Target, a PAAR domain-containing protein from Cupriavidus basilensis: MFNKENYVNKSNVKQSYVVAFSGARTAKGGEILTGTSELSIDGHVGLRVGDIATYPDGRSAEIISGAGNAVCFDGVPMAIVGSVLSNGDTIVSSSTSLFTFNEIEGAPIPGLLEPGYRFFAVNGVQN

Starting binder, a nanobody (VHH) of 121 residues: QVQLVESGGGLVQAGGSLRLSCAASGFILRILQAHWYRQAPGKEREWVAAIQYSNGGLHYADSVKGRFTISRDNAKNTVYLQMNSLKPEDTAVYYCNVISKVRGPRVKQYWGQGTQVTVSS

The site combined the target's loops around L39–D42 and N69–F73 with the stretch from L98 to T100. The binder's CDR3 lay along the two loops, its CDR1 and CDR2 met the L98 stretch and I41, and its framework reached D42 and L98. Residues are numbered sequentially along each chain, with no antibody scheme. All structures and binding changes here are a computational model's predictions, and none was observed in an experiment.

The first mutant carried R103V/P105T on the binder, and its predicted affinity fell far below that of the starting design. Both positions are in CDR3. R103 had only grazed the target's N127, whereas P105 had packed on the target's N69, V71, C72 and F119 and formed a backbone-to-backbone hydrogen bond with C72. The mutant had no reliable docked pose. Losing the well-embedded proline was the likelier cause, though the pair could not separate the edits.

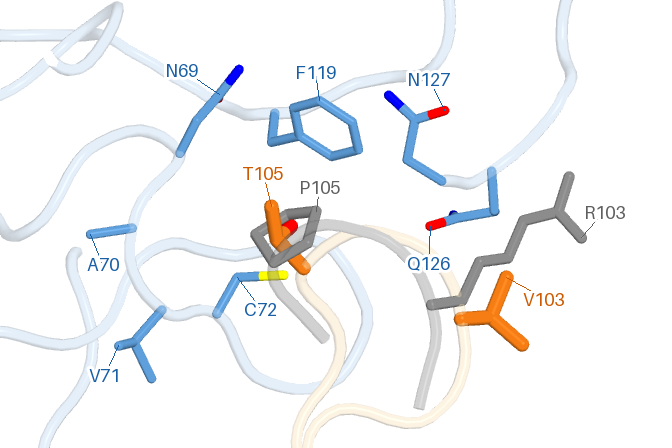
P105T and R103V near the target's N69, V71, C72, F119 and N127, with old side chains in gray, new ones in orange and target residues in blue. The close-ups each come from a single predicted structure, whose polar contacts are dashed; the text goes by what most predictions agree on, which may be fewer bonds.

Testing P105K alone gave a prediction of greatly reduced binding, and the binder could not be placed with confidence. Lysine put a long, charged chain where a compact ring had met the target's V71 and F119. It also freed a backbone that proline had probably held in shape for pairing with the target's C72.

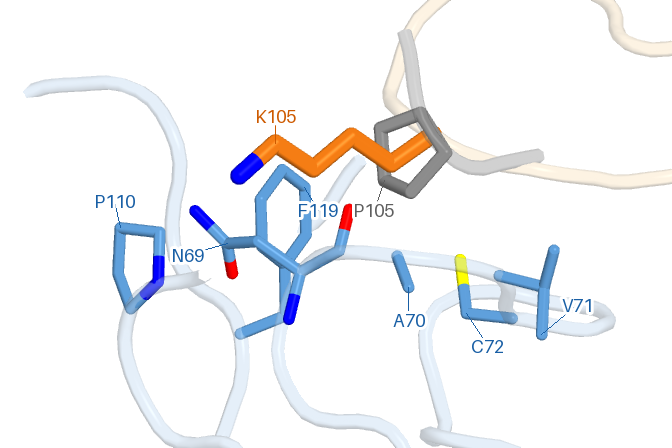
P105K laid onto the earlier design's pose, near the target's N69, V71, C72 and F119.

The computed verdict on P105L was much weaker binding, again without a dependable pose. Leucine is nonpolar and might seem suited to the target's V71 and F119, but it is bulkier than proline and restrains the backbone less. Hydrophobic character alone appeared insufficient here.

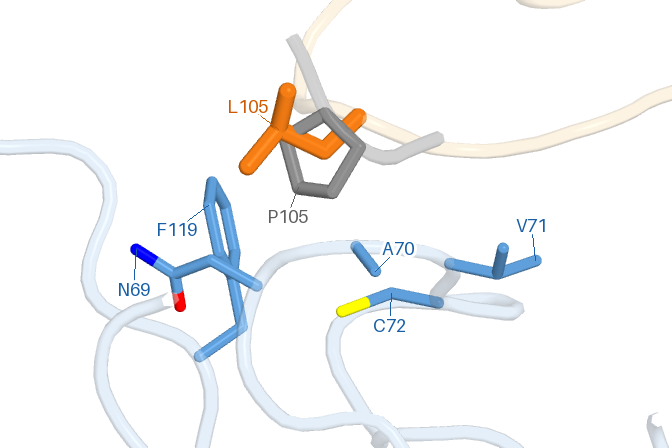
P105L beside the target's N69, V71, C72 and F119.

V107Y left the binder's modelled hold on the target far looser than in the best design so far. V107, in CDR3, had rested against the target's L39 and V71 while its backbone hydrogen-bonded with that of C72. With tyrosine, no convincing complex emerged. A large, rigid ring may not have fitted so close to the paired backbones.

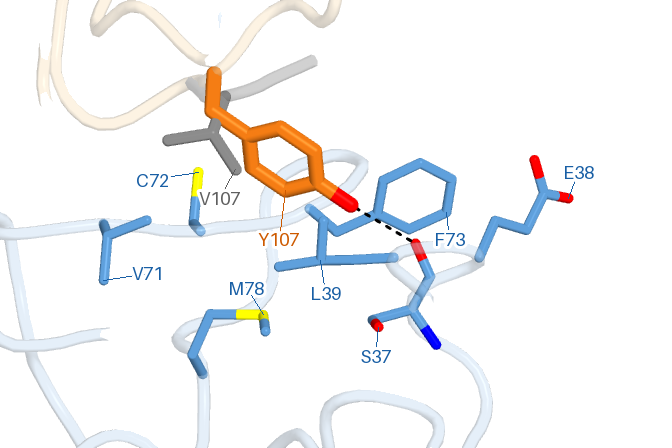
V107Y among the target's L39, V71, C72, F73 and M78.

With H35A/K108P on the binder, predicted affinity dropped sharply. H35, in CDR1, had packed on the target's I41, and K108, in CDR3, had merely brushed the target's L39. The mutant's placement was uncertain. Alanine could have left a gap over I41, or proline could have distorted the backbone between the binder's V107 and Q109, both of which contacted the target.

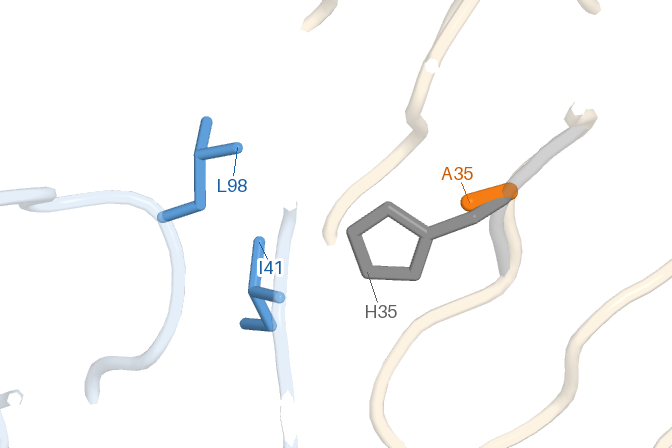
H35A laid onto the earlier design's pose, with the target's I41 and L98.

For R103Y/Q109R, the prediction was a large loss of binding. The binder's R103 had little contact to lose, but Q109, at the end of CDR3, had packed on the target's L39 and hydrogen-bonded to the backbone of S40. No trustworthy pose remained. The longer, charged arginine may have been unable to reproduce glutamine's fit, although the new tyrosine could also have contributed.

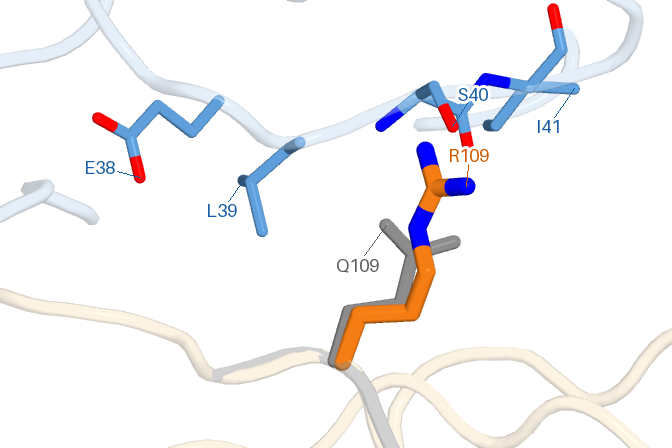
Q109R laid onto the earlier design's pose, near the target's E38, L39, S40 and I41.

The verdict on K101V was much poorer predicted binding, with no well-defined complex. The binder's K101, in CDR3, had hydrogen-bonded to the backbone of the target's A70. Valine has neither the reach nor a donor group to do the same, and its branching might also have changed the shape of the loop.

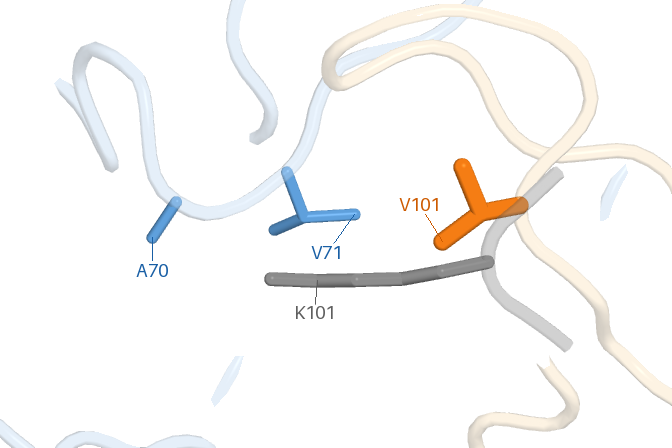
K101V near the target's A70 and V71.

G56W/L58I left the predicted hold looser than in the best design so far. In CDR2, G56 had just skimmed the target's N6, and the tryptophan packed on the target's N6 and K10. Neither residue at binder position 58 made lasting contact. Elsewhere, the binder's I99 gained packing on the target's L39, while its Q52 lost packing on the target's L98. Added contact with polar residues at the rim may have been a poor exchange for disturbing CDR2.

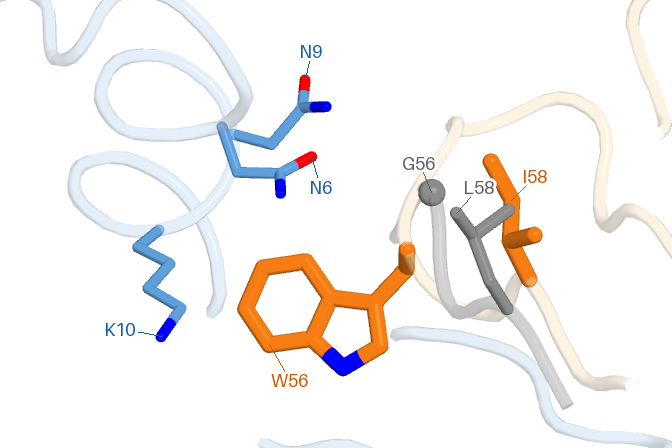
G56W and L58I with the target's N6, N9 and K10.

The P105M mutant had a far lower computed affinity than the best design so far, and no settled binding mode. Methionine is nonpolar and flexible enough to adapt to many surfaces, yet it did not stand in for proline against the target's V71 and F119. Together with lysine and leucine, it suggested that the ring's shape and backbone restraint were what mattered.

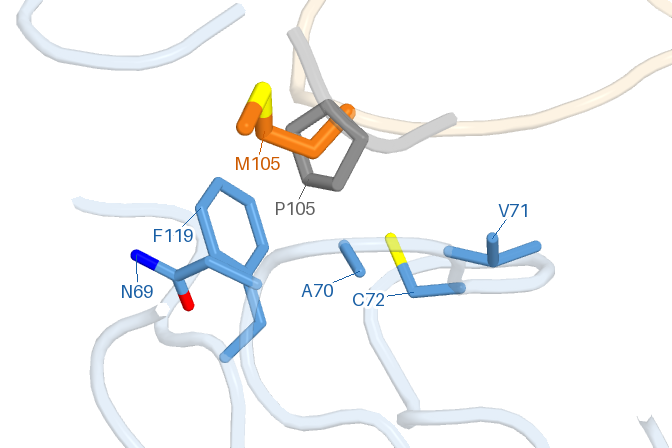
P105M beside the target's N69, V71, C72 and F119.

The model predicted reduced binding for H59K/V107S. In CDR2, K59 kept histidine's packing on the target's L98 and added a hydrogen bond to the target's S97. S107 preserved the backbone bond with the target's C72, but touched F73 instead of L39 and V71. The binder's Q52 shifted from the target's L98 to T100, its P105 lost the target's V71, and its I99 picked up the target's L39. A small polar serine plausibly covered the hydrophobic patch less well than valine, though the lysine's share was unknown.

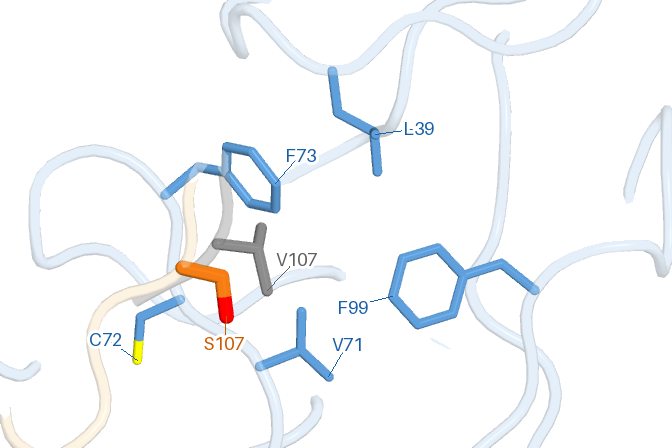
V107S among the target's L39, V71, C72, F73 and F99.

The computed verdict on R30E was improved binding. This CDR1 position had no persistent contact with the target as either arginine or glutamate, so the contacts did not explain the gain. Reversing the charge could have acted through longer-range electrostatics or the conformation of the loop. R30E was carried forward into the following mutants.

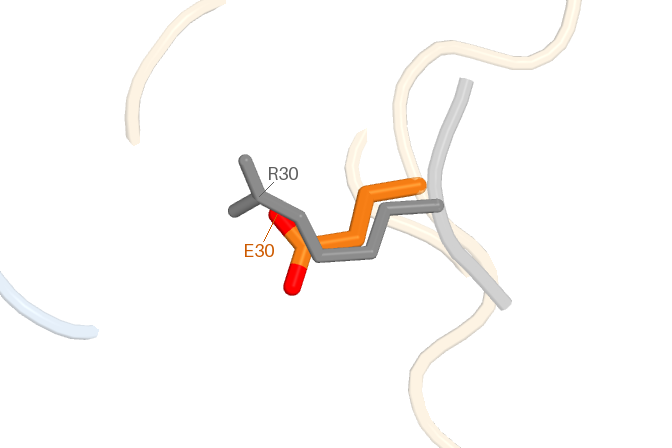
R30E, with no target residue close enough to be drawn.

R103Q/V107T left the modelled hold much looser than in the best design so far. Q103 lost the binder's faint contact with the target's V125 and N127. T107 kept the target's V71 and the backbone bond with C72, and added F73 packing and another hydrogen bond to the C72 backbone, but lost L39. As in the serine mutant, the binder's Q52 moved from the target's L98 to T100, its P105 lost the target's V71, and its I99 gained the target's L39. Threonine is about the size of valine, so its polarity was a suspect, although R103Q could not be excluded.

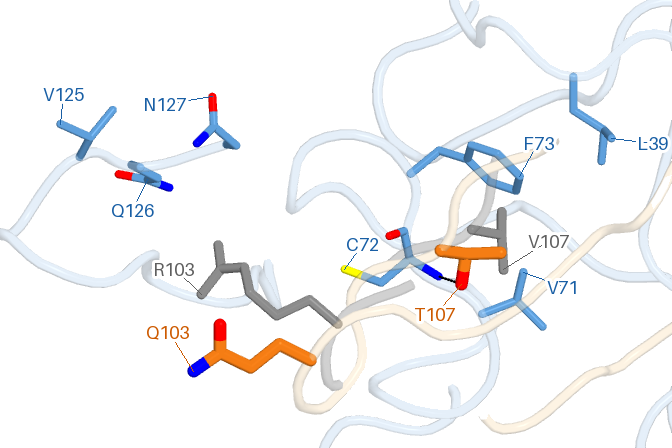
V107T and R103Q with the target's L39, V71, C72, F73 and N127.

With K101S/K108P on the binder, predicted affinity decreased steeply, and the docking became unreliable. Serine was probably too short to replace K101's hydrogen bond to the backbone of the target's A70. Proline replaced a lysine that hardly met the target's L39, but could have bent CDR3. Each position had already been changed in a mutant that fared as poorly, so either edit might have been responsible.

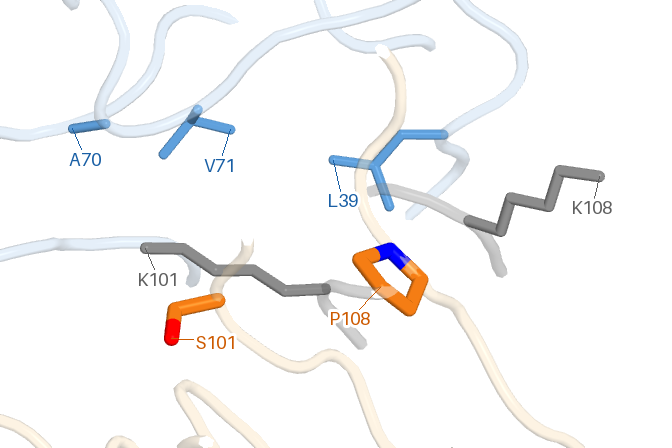
K101S and K108P near the target's L39, A70 and V71.

For Q33N/V107I, the prediction was enhanced binding. In CDR1, the shorter N33 kept glutamine's hydrogen bond to the backbone of the target's L98 and its packing on F99. I107 kept all of valine's contacts and also reached the target's M78 and F99. The binder's CDR2 gained contacts too: A50 packed on the target's L98, Q52 hydrogen-bonded to the backbone of the target's S97, and S54 made a backbone hydrogen bond with the target's N102.

Isoleucine's extra carbon plausibly filled the hydrophobic patch without tyrosine's bulk, while asparagine may have let CDR2 settle closer. Neither edit was tested alone, and both were carried forward alongside R30E.

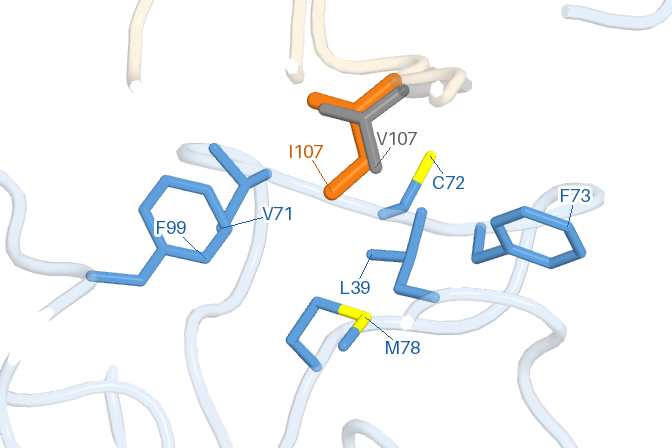
V107I among the target's L39, V71, C72, F73, M78 and F99.

The verdict on N33E was essentially unchanged predicted binding. Glutamate still packed on the target's F99, but lost the hydrogen bond to the L98 backbone, consistent with its lack of a side-chain donor. The binder's A50 and Q52 also lost packing on the target's L98, and Q52 lost its bond to the target's S97. These losses cost surprisingly little, suggesting some latitude at this position. N33 was retained.

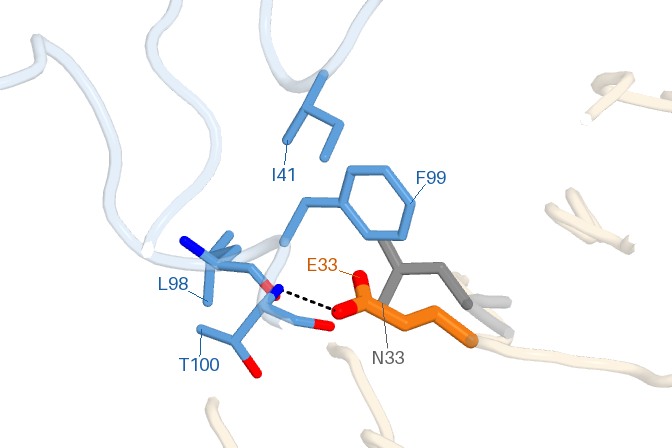
N33E beside the target's I41, L98, F99 and T100.

I99E/P105Q left the predicted hold far looser than in the best design so far, with no credible pose. The binder's I99, in CDR3, had packed on the target's I41 and F99, nonpolar neighbors that offered little to offset a carboxylate. Glutamine removed the proline ring beside the target's V71 and F119. Since the other replacements of P105 had fared as poorly, the separate cost of I99E could not be judged.

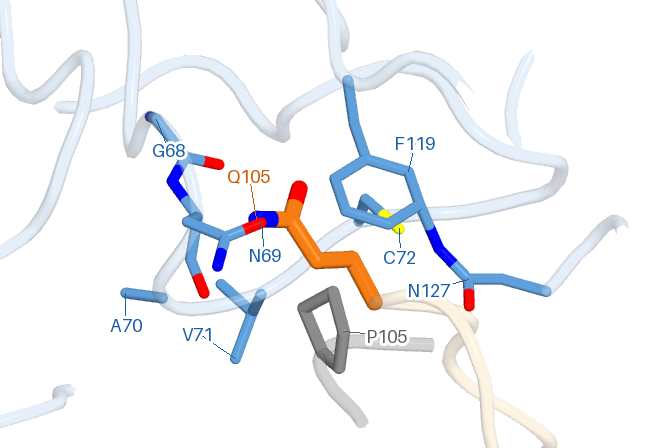
P105Q laid onto the earlier design's pose, near the target's N69, V71, C72 and F119.

The I31M/R103S mutant roughly matched the best design so far in computed affinity. Binder position 31, in CDR1, stayed clear of the target with either side chain. S103 exchanged arginine's glancing contact with the target's N127 for a hydrogen bond to the backbone of the target's Q126. Arginine therefore seemed dispensable here, which pointed toward the partner edits in the earlier R103 mutants. Neither edit was kept.

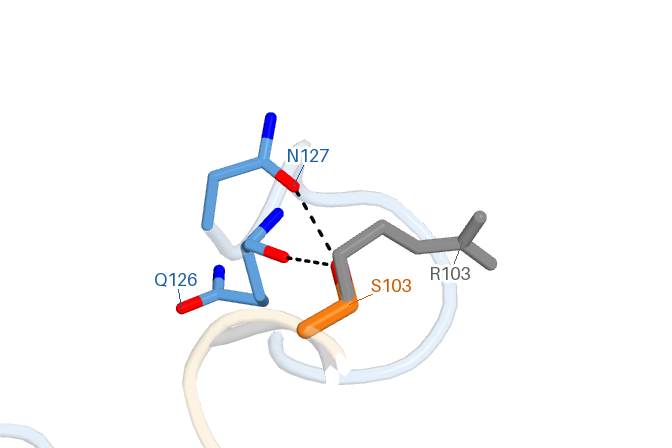
R103S with the target's Q126 and N127.

Testing H59Y gave a prediction of severely reduced binding, and the model no longer found a secure placement. The binder's H59 had packed on the target's L98, which also contacted the binder's W47, A50 and Q52. Lysine had preserved that packing earlier, so the difficulty may have been fitting a larger rigid ring into this crowded spot.

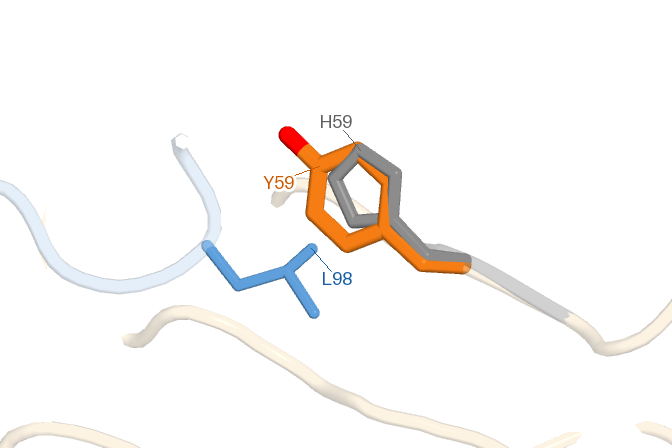
H59Y laid onto the earlier design's pose, beside the target's L98.

The best design overall carried R30E/Q33N/V107I. It had a confidently modelled interface and was predicted to bind far better than the starting nanobody.

Final binder: QVQLVESGGGLVQAGGSLRLSCAASGFILEILNAHWYRQAPGKEREWVAAIQYSNGGLHYADSVKGRFTISRDNAKNTVYLQMNSLKPEDTAVYYCNVISKVRGPRIKQYWGQGTQVTVSS

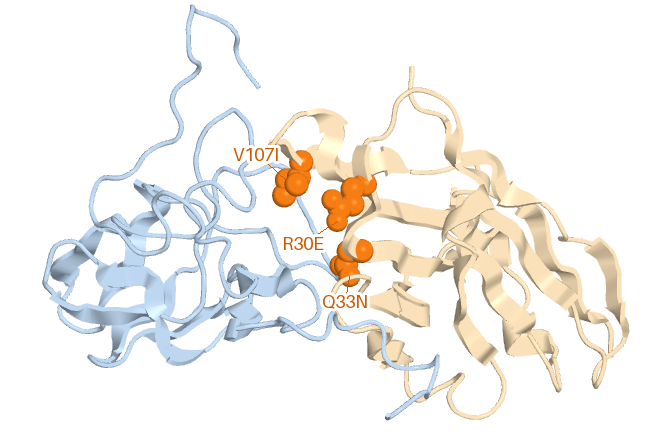
The whole final complex, with the target in pale blue, the binder in pale orange and the side chains that differ from the start as orange spheres.

Against this target, the predictions favored a CDR3 that paired its backbone with the target's C72 and covered the neighboring nonpolar surface. Binder position 105 needed proline against the target's N69, V71 and F119. Position 107 did best with a branched aliphatic side chain, isoleucine reaching the target's L39, V71, M78 and F99. The binder's I99 and H35 covered the target's I41, and its Q109 and Y37 hydrogen-bonded to the backbones of the target's S40 and D42, though these residues were never varied singly. The predictions also favored keeping the binder's K101, even though its bond to the target's A70 was not among the final contacts.

The other anchor was the target's L98 and F99, enclosed by the binder's L32, N33, H35, W47, A50, Q52 and H59. Here the predictions favored histidine over tyrosine at binder position 59, and accepted asparagine or glutamate at 33. Away from this anchor, glutamate was preferred to arginine at 30, and positions 31 and 103 allowed some change. The edits to avoid on predicted binding were any of the tested replacements of P105, valine at 101, and tyrosine at 59 or 107. Small polar residues at 107 and proline at 108 also looked unfavorable, though only in paired edits. Extra hydrogen bonds or contacts at the rim did not by themselves signal a better design.